# Designing an antibody against the M160 SRCR domain

The target is an SRCR domain of human scavenger receptor cysteine-rich type 1 protein M160.

Target sequence: LRLADGSNNCSGRVEVRIHEQWWTICDQNWKNEQALVVCKQLGCPFSVFGSRRAKPSNEARDIWINSISCTGNESALWDCTYDGKAKRTCFRRSDAGVICS

Starting antibody Fv, numbered sequentially along each chain: VH: QVQLQESGPGLVKPSETLSLTCTVSGFSLKYYIVHWVRQAPGKGLEWLGVINSEGDTDYNTPFTSRLTISVDTSKNQFSLKLSSVTAADTAVYYCARYTLGFKVHWGQGTLVTVSS VL: EIVLTQSPDFQSVTPKEKVTITCRASQSVYGLLHWYQQKPDQSPKLLIKHAKTLASGIPSRFSGSGSGTDFTLTINSLEAEDAATYYCQQNFGDELTFGQGTKLEIK

Predicted complex (target, then binder):
Amino acid sequence: LRLADGSNNCSGRVEVRIHEQWWTICDQNWKNEQALVVCKQLGCPFSVFGSRRAKPSNEARDIWINSISCTGNESALWDCTYDGKAKRTCFRRSDAGVICS
Amino acid sequence: QVQLQESGPGLVKPSETLSLTCTVSGFSLKYYIVHWVRQAPGKGLEWLGVINSEGDTDYNTPFTSRLTISVDTSKNQFSLKLSSVTAADTAVYYCARYTLGFKVHWGQGTLVTVSS
Amino acid sequence: EIVLTQSPDFQSVTPKEKVTITCRASQSVYGLLHWYQQKPDQSPKLLIKHAKTLASGIPSRFSGSGSGTDFTLTINSLEAEDAATYYCQQNFGDELTFGQGTKLEIK
């Protein structure tokens, strides 16, 4: 888990590492509960649910992890429920992000 | 600990509707995404569909006209209905939950037999 | 739909031998491929996740490899309790799919 292209170490696009690659998350179903888990997992003090679009210099694909659902109480994003999908389509090409403040 | 348990009638007549429930303990369903999978006797596993925490569903293409998956958060239950069943729908039916880190929780499964 | 084709469908093997099972996807699933073991009258048990990561509690004689379209499950020294049916499963795209299964028997 990492944040990319943010203004500090507690903001940016959420990326997860699967099979030696970094994957982005579609923001269509991204809510404050998931943002809270990300901020807590990274040791950041607070989260704001947000939708961001950024392209890191090494991103080469339009493939998103589709949907993650968290209670907000999980210690890691990996423990949240997952719909089992990665897609080449994400409505309005919107990457999930956080601002932890 | 998360536990999933399928329940429903063991026998359904052809052309009728198969109805199953998946009862979940240890957490609230309004934050979970749940899958249904079946396995005909002596055959492989077949994914049927998924429902998210907001009630949105996705069905395996062959089942889109016959399958309804729903959730009742007040009862902590997921439901599956499969209409117009035939002998080909005889199977063990499972509900399952996946995490992003790919930990999988399976129910015990319930056998449904379609027979006259 | 992404079709997963396993090979072989059936194999009779001697204990202590190395067993290799393959799974080929009809299109790239990247690393989103998983392996399950299923014994009669039991729910499937996850063995390998994300192509090569051993699931919790799984003996180290099991290993997985591959990326994209071609994947392999290996059992390096077969034990009697490994007699089971093995399935690959992918979770890339709109529908989850399973391979047709590989049944292993002990000679």

All structures and binding outcomes here are predictions, with no measurements behind them.

## The heavy-chain loops

After heavy I33D+E54G, how well does the antibody bind?

Probably far less well than the starting design, which remains the reference. In CDR-H1, aspartate gains a hydrogen bond to the target D83 backbone but gives up isoleucine's packing against target S69 and T81. In CDR-H2, glycine removes the salt bridge to target K31. Either replacement could be responsible.

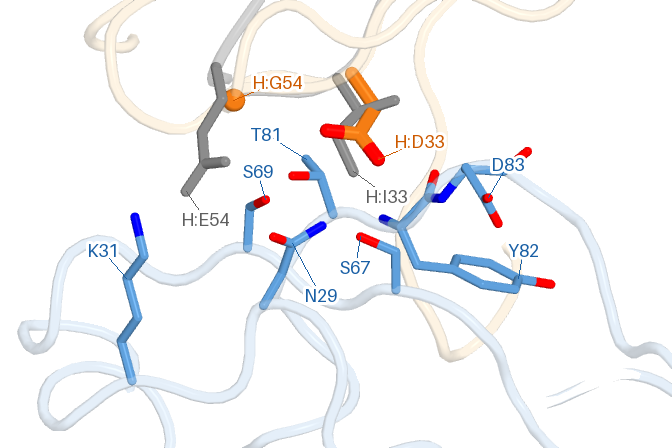
Heavy I33D+E54G near target K31, S69, T81 and D83, with old side chains gray, new ones orange and target residues blue. Only one of the repeated predictions is pictured each time, with dashes for its possible hydrogen bonds; the description keeps to bonds found in a majority of the models.

Does heavy G101W retain, exceed or fall short of the reference's binding?

It roughly retains the predicted binding and is not adopted. This CDR-H3 position keeps its backbone hydrogen bond with target W78, and the new ring rests against that residue. There seems to be room for bulk, but little reward.

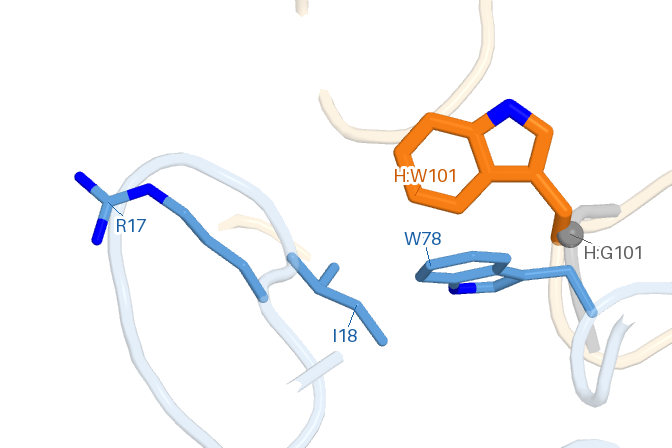
Heavy G101W beside target R17, I18 and W78.

How does heavy D58Q+R97L+L100W change binding?

It sharply erodes predicted binding, so the reference stands. Beforehand, heavy D58 in CDR-H2 pairs with target K85. In CDR-H3, R97 hydrogen-bonds to target D79 and T81, while heavy L100 nestles among target I65, I68, L77, W78 and Y82. The variant cannot be placed reliably, so lost polar bonds and crowding by tryptophan are only possibilities.

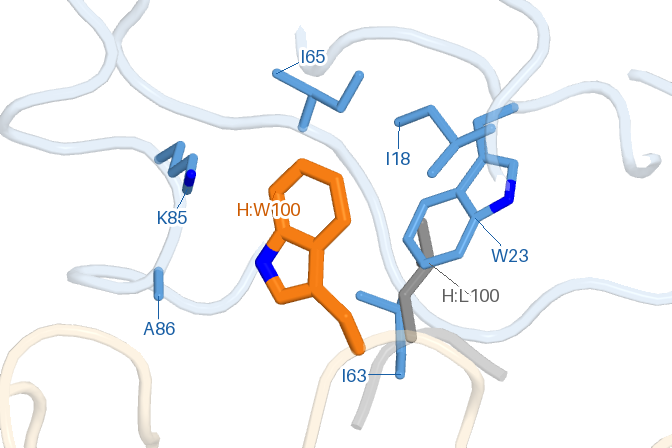
Heavy L100W, with the old binder laid onto the new pose, near target I18, W23, I63 and I65.

## Where both chains meet the target

What is the verdict on heavy Y98I + light Y30S?

Mildly favourable: predicted binding improves slightly, and this variant becomes the reference. In CDR-H3, isoleucine keeps the backbone hydrogen bond with target Y82 and adds packing against it. In CDR-L1, serine surrenders tyrosine's contacts with target W23, R61, I63 and R88. The new packing may outweigh those losses, but neither replacement is tested alone.

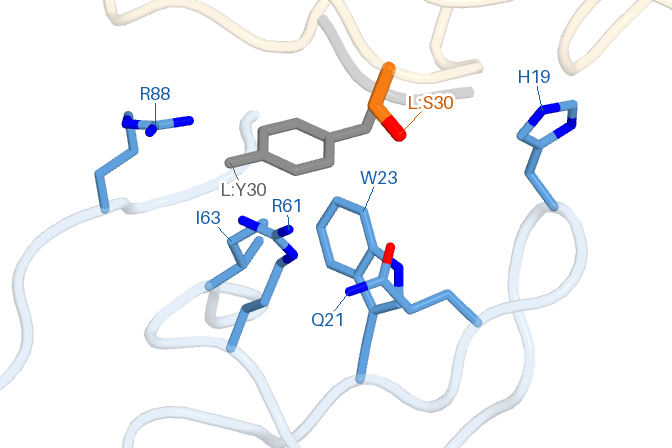
Light Y30S with target H19, W23, R61, I63 and R88.

How well does the antibody bind after heavy Y31S + light L32F+N91G?

Probably far better than before, and all three replacements carry forward. In CDR-L1, leucine touches only target W23, whereas phenylalanine also reaches I18, I65 and A86, a nonpolar patch that plausibly suits a broad ring. Heavy S31 in CDR-H1 hydrogen-bonds to target S69 and the C70 backbone. Light G91 in CDR-L3 drops asparagine's bonds to target Y82 and G84 but keeps the backbone bond with A86. The credit belongs to the combination.

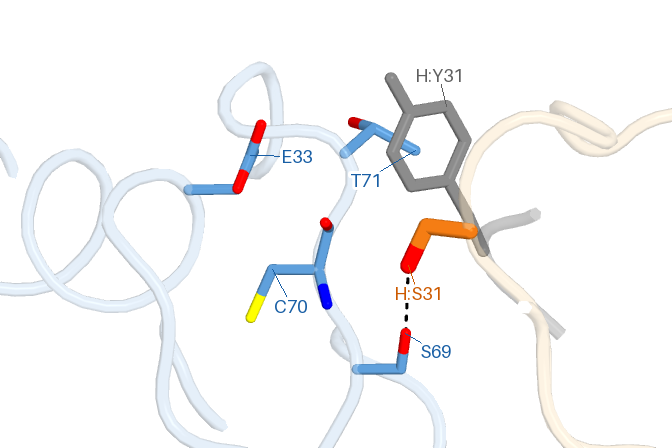
Heavy Y31S beside target E33, S69, C70 and T71.

Does heavy I33D + light G31V+L96I match, exceed or fall short of the new reference?

It about matches it in predicted binding and is set aside. Heavy D33 sheds most of isoleucine's packing, and light I96 in CDR-L3 loses target G84, while light V31 in CDR-L1 gains contact with target H19 and W23. These effects may cancel. Aspartate at heavy 33 thus appears tolerable in at least one setting.

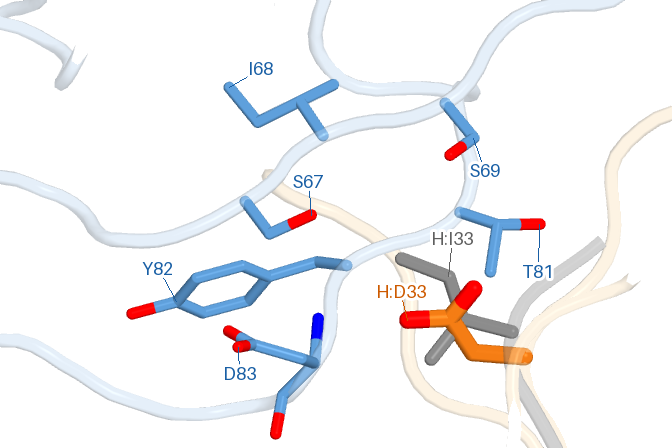
Heavy I33D near target S67 to S69 and T81 to D83.

What does light A51M do to binding?

It boosts predicted binding slightly and joins the reference. Alanine in CDR-L2 only grazes target H19, whereas the longer, flexible methionine lies against it, probably filling spare space. Light S30 also gains a backbone hydrogen bond to that histidine, although light K52 loses its contact with it.

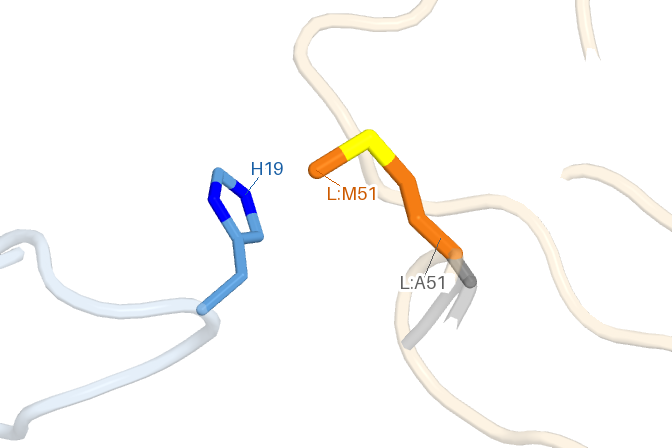
Light A51M beside target H19.

How should heavy I33L + light F32N be judged?

Unfavourably: predicted binding is far weaker, and both replacements are dropped. Heavy L33 preserves isoleucine's contacts except target D83. Light N32 keeps only target W23, losing I18, I65 and A86. A small polar amide facing that nonpolar patch is the likelier cause, though it is not isolated.

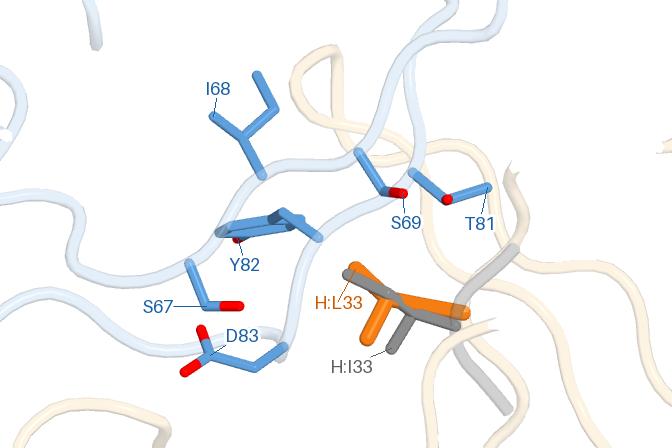
Heavy I33L near target I68, S69 and T81 to D83.

After light S30Y+F32L+E95D, how well does the antibody bind?

Probably about as well as before, so the reference is unchanged. Leucine holds target W23 and A86 but loses I18 and I65. The restored tyrosine meets target W23 and I63 and hydrogen-bonds to R88, perhaps compensating. Either acid at light 95 in CDR-L3 merely brushes target K85.

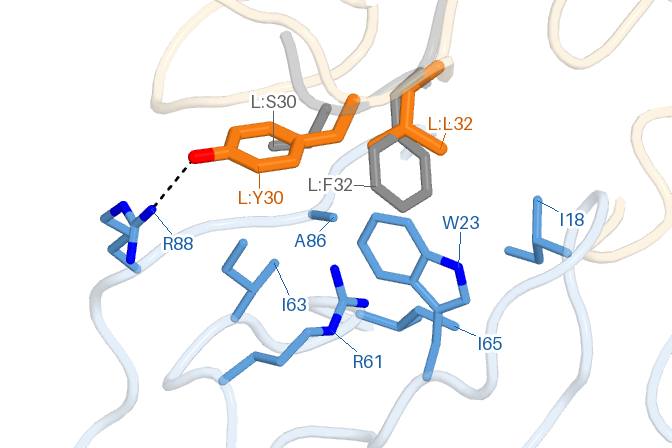
Light S30Y+F32L among target I18, W23, I63, I65, A86 and R88.

## Around the target's W78 to R88 stretch

Does heavy L100I + light M51A retain, exceed or fall short of the reference's binding?

It is predicted to fall far short and is rejected. Alanine undoes the packing on target H19, but that brought only a slight gain, so heavy L100I probably accounts for most of the drop. The contacts do not explain why: isoleucine still touches target I68, L77, W78 and Y82 and keeps both backbone hydrogen bonds.

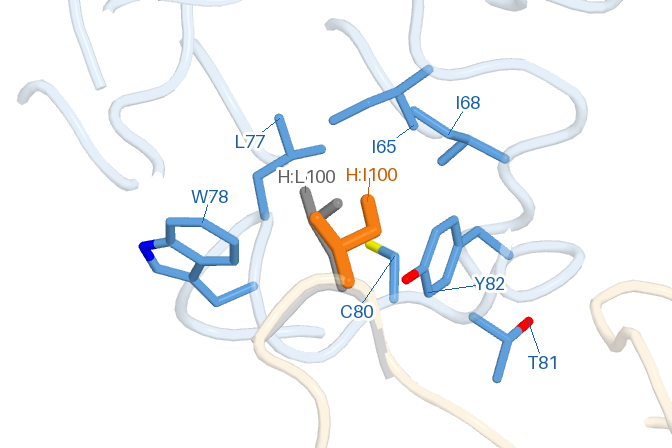
Heavy L100I among target I68, L77, W78, C80 and Y82.

How does heavy I98K affect binding?

It severely weakens predicted binding, and isoleucine stays. In the reference, this residue's backbone bonds to that of target Y82. No dependable pose emerges with lysine. Since tyrosine and isoleucine are both accommodated, the cost may come from burying a charge.

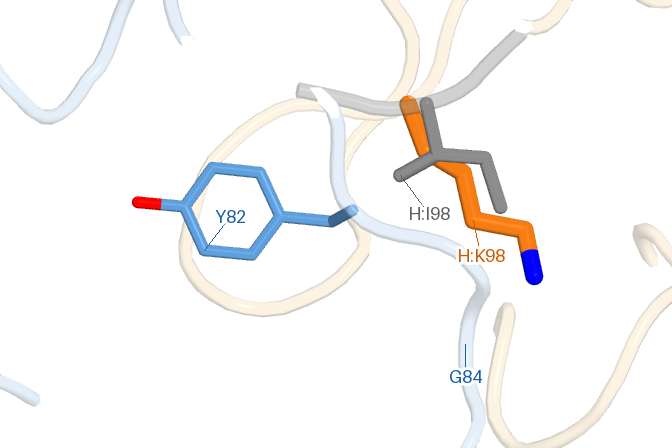
Heavy I98K near target Y82 and G84.

What is the verdict on heavy S31H?

Neutral: predicted binding is essentially unchanged, and serine stays. Histidine trades serine's hydrogen bonds for packing against target E33, C70 and T71 and a backbone bond to S69. The original tyrosine makes similar contacts, suggesting that this site accepts either arrangement.

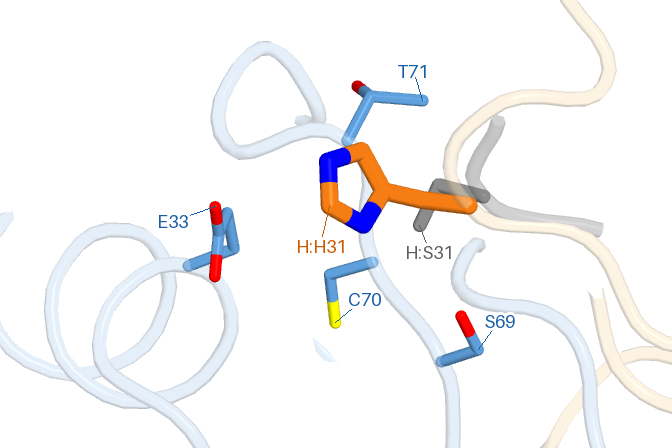
Heavy S31H beside target E33, S69, C70 and T71.

With heavy V50N+T99W+G101F, how well does the antibody bind?

Probably far less well, so none is kept. Asparagine in CDR-H2 loses valine's packing on target D83. In CDR-H3, tryptophan touches target T81 and phenylalanine touches target I18 and W78, but both positions lose their hydrogen bonds to the W78 backbone. A ring at heavy 101 is tolerated alone, so the trouble may lie in the other replacements or the combined bulk.

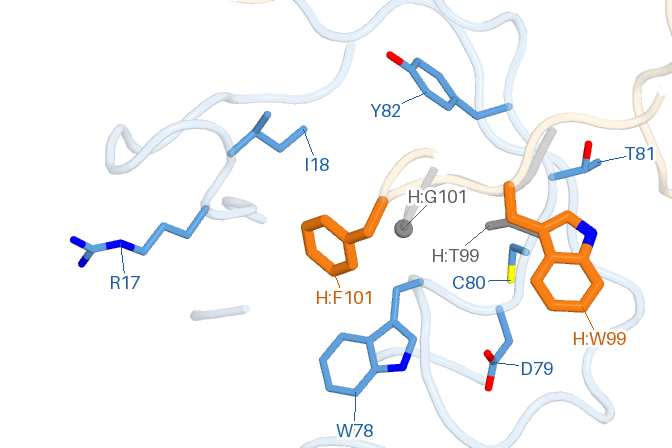
Heavy T99W+G101F near target I18, W78, D79 and T81.

Does heavy I33F + light G93W equal, exceed or fall short of the reference?

Its predicted binding falls far short, and the reference holds. Phenylalanine preserves isoleucine's contacts and adds target S67. Tryptophan in CDR-L3 reaches target R88 but loses glycine's backbone bond with target A86, and heavy L100 loses its own with target W78. Added bulk may disturb this backbone pairing, though neither replacement can be singled out.

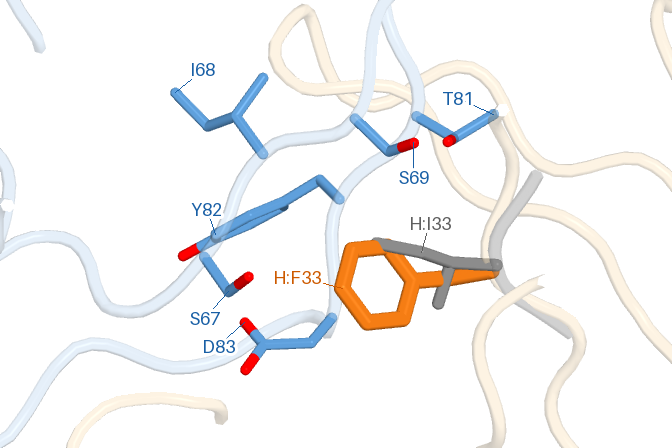
Heavy I33F near target S67 to S69 and T81 to D83.

## The whole interface

The best design carries heavy Y31S+Y98I and light Y30S+L32F+A51M+N91G. It is predicted to bind far better than the starting design, with a confidently modelled interface.

Its sequence: VH: QVQLQESGPGLVKPSETLSLTCTVSGFSLKSYIVHWVRQAPGKGLEWLGVINSEGDTDYNTPFTSRLTISVDTSKNQFSLKLSSVTAADTAVYYCARITLGFKVHWGQGTLVTVSS VL: EIVLTQSPDFQSVTPKEKVTITCRASQSVSGFLHWYQQKPDQSPKLLIKHMKTLASGIPSRFSGSGSGTDFTLTINSLEAEDAATYYCQQGFGDELTFGQGTKLEIK

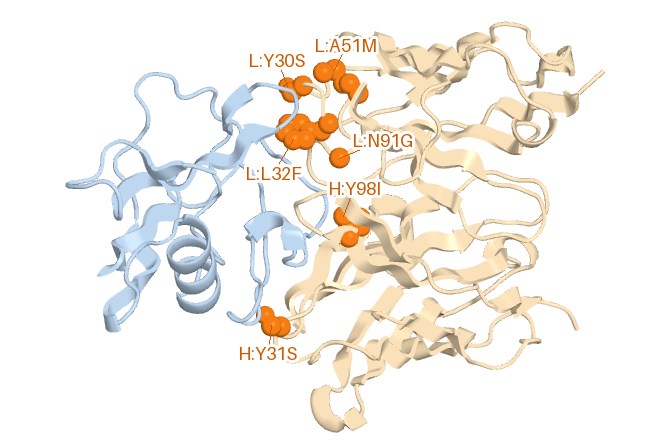
The final complex, with the target pale blue, the binder pale orange and side chains that differ from the start as orange spheres.

The predictions favor a binder that pairs with the target's backbone: heavy 98 to 101 along target W78, C80 and Y82, and light G91 and G93 at target A86. Around these bonds they favor fitted nonpolar side chains, most clearly leucine at heavy 100 and, modestly, methionine at light 51. Isoleucine at heavy 33 and 98 and phenylalanine at light 32 belong to the best combination, though their separate contributions are uncertain. Heavy 31 accepts serine or histidine.

The best model also keeps salt bridges from heavy E54 and D58 to target K31 and K85, and from light K52 and D94 to target E20 and K87. The predictions disfavor lysine at heavy 98 and isoleucine at heavy 100. More tentatively, they argue against a small polar residue at light 32 and against large rings that gain packing at the expense of backbone hydrogen bonds.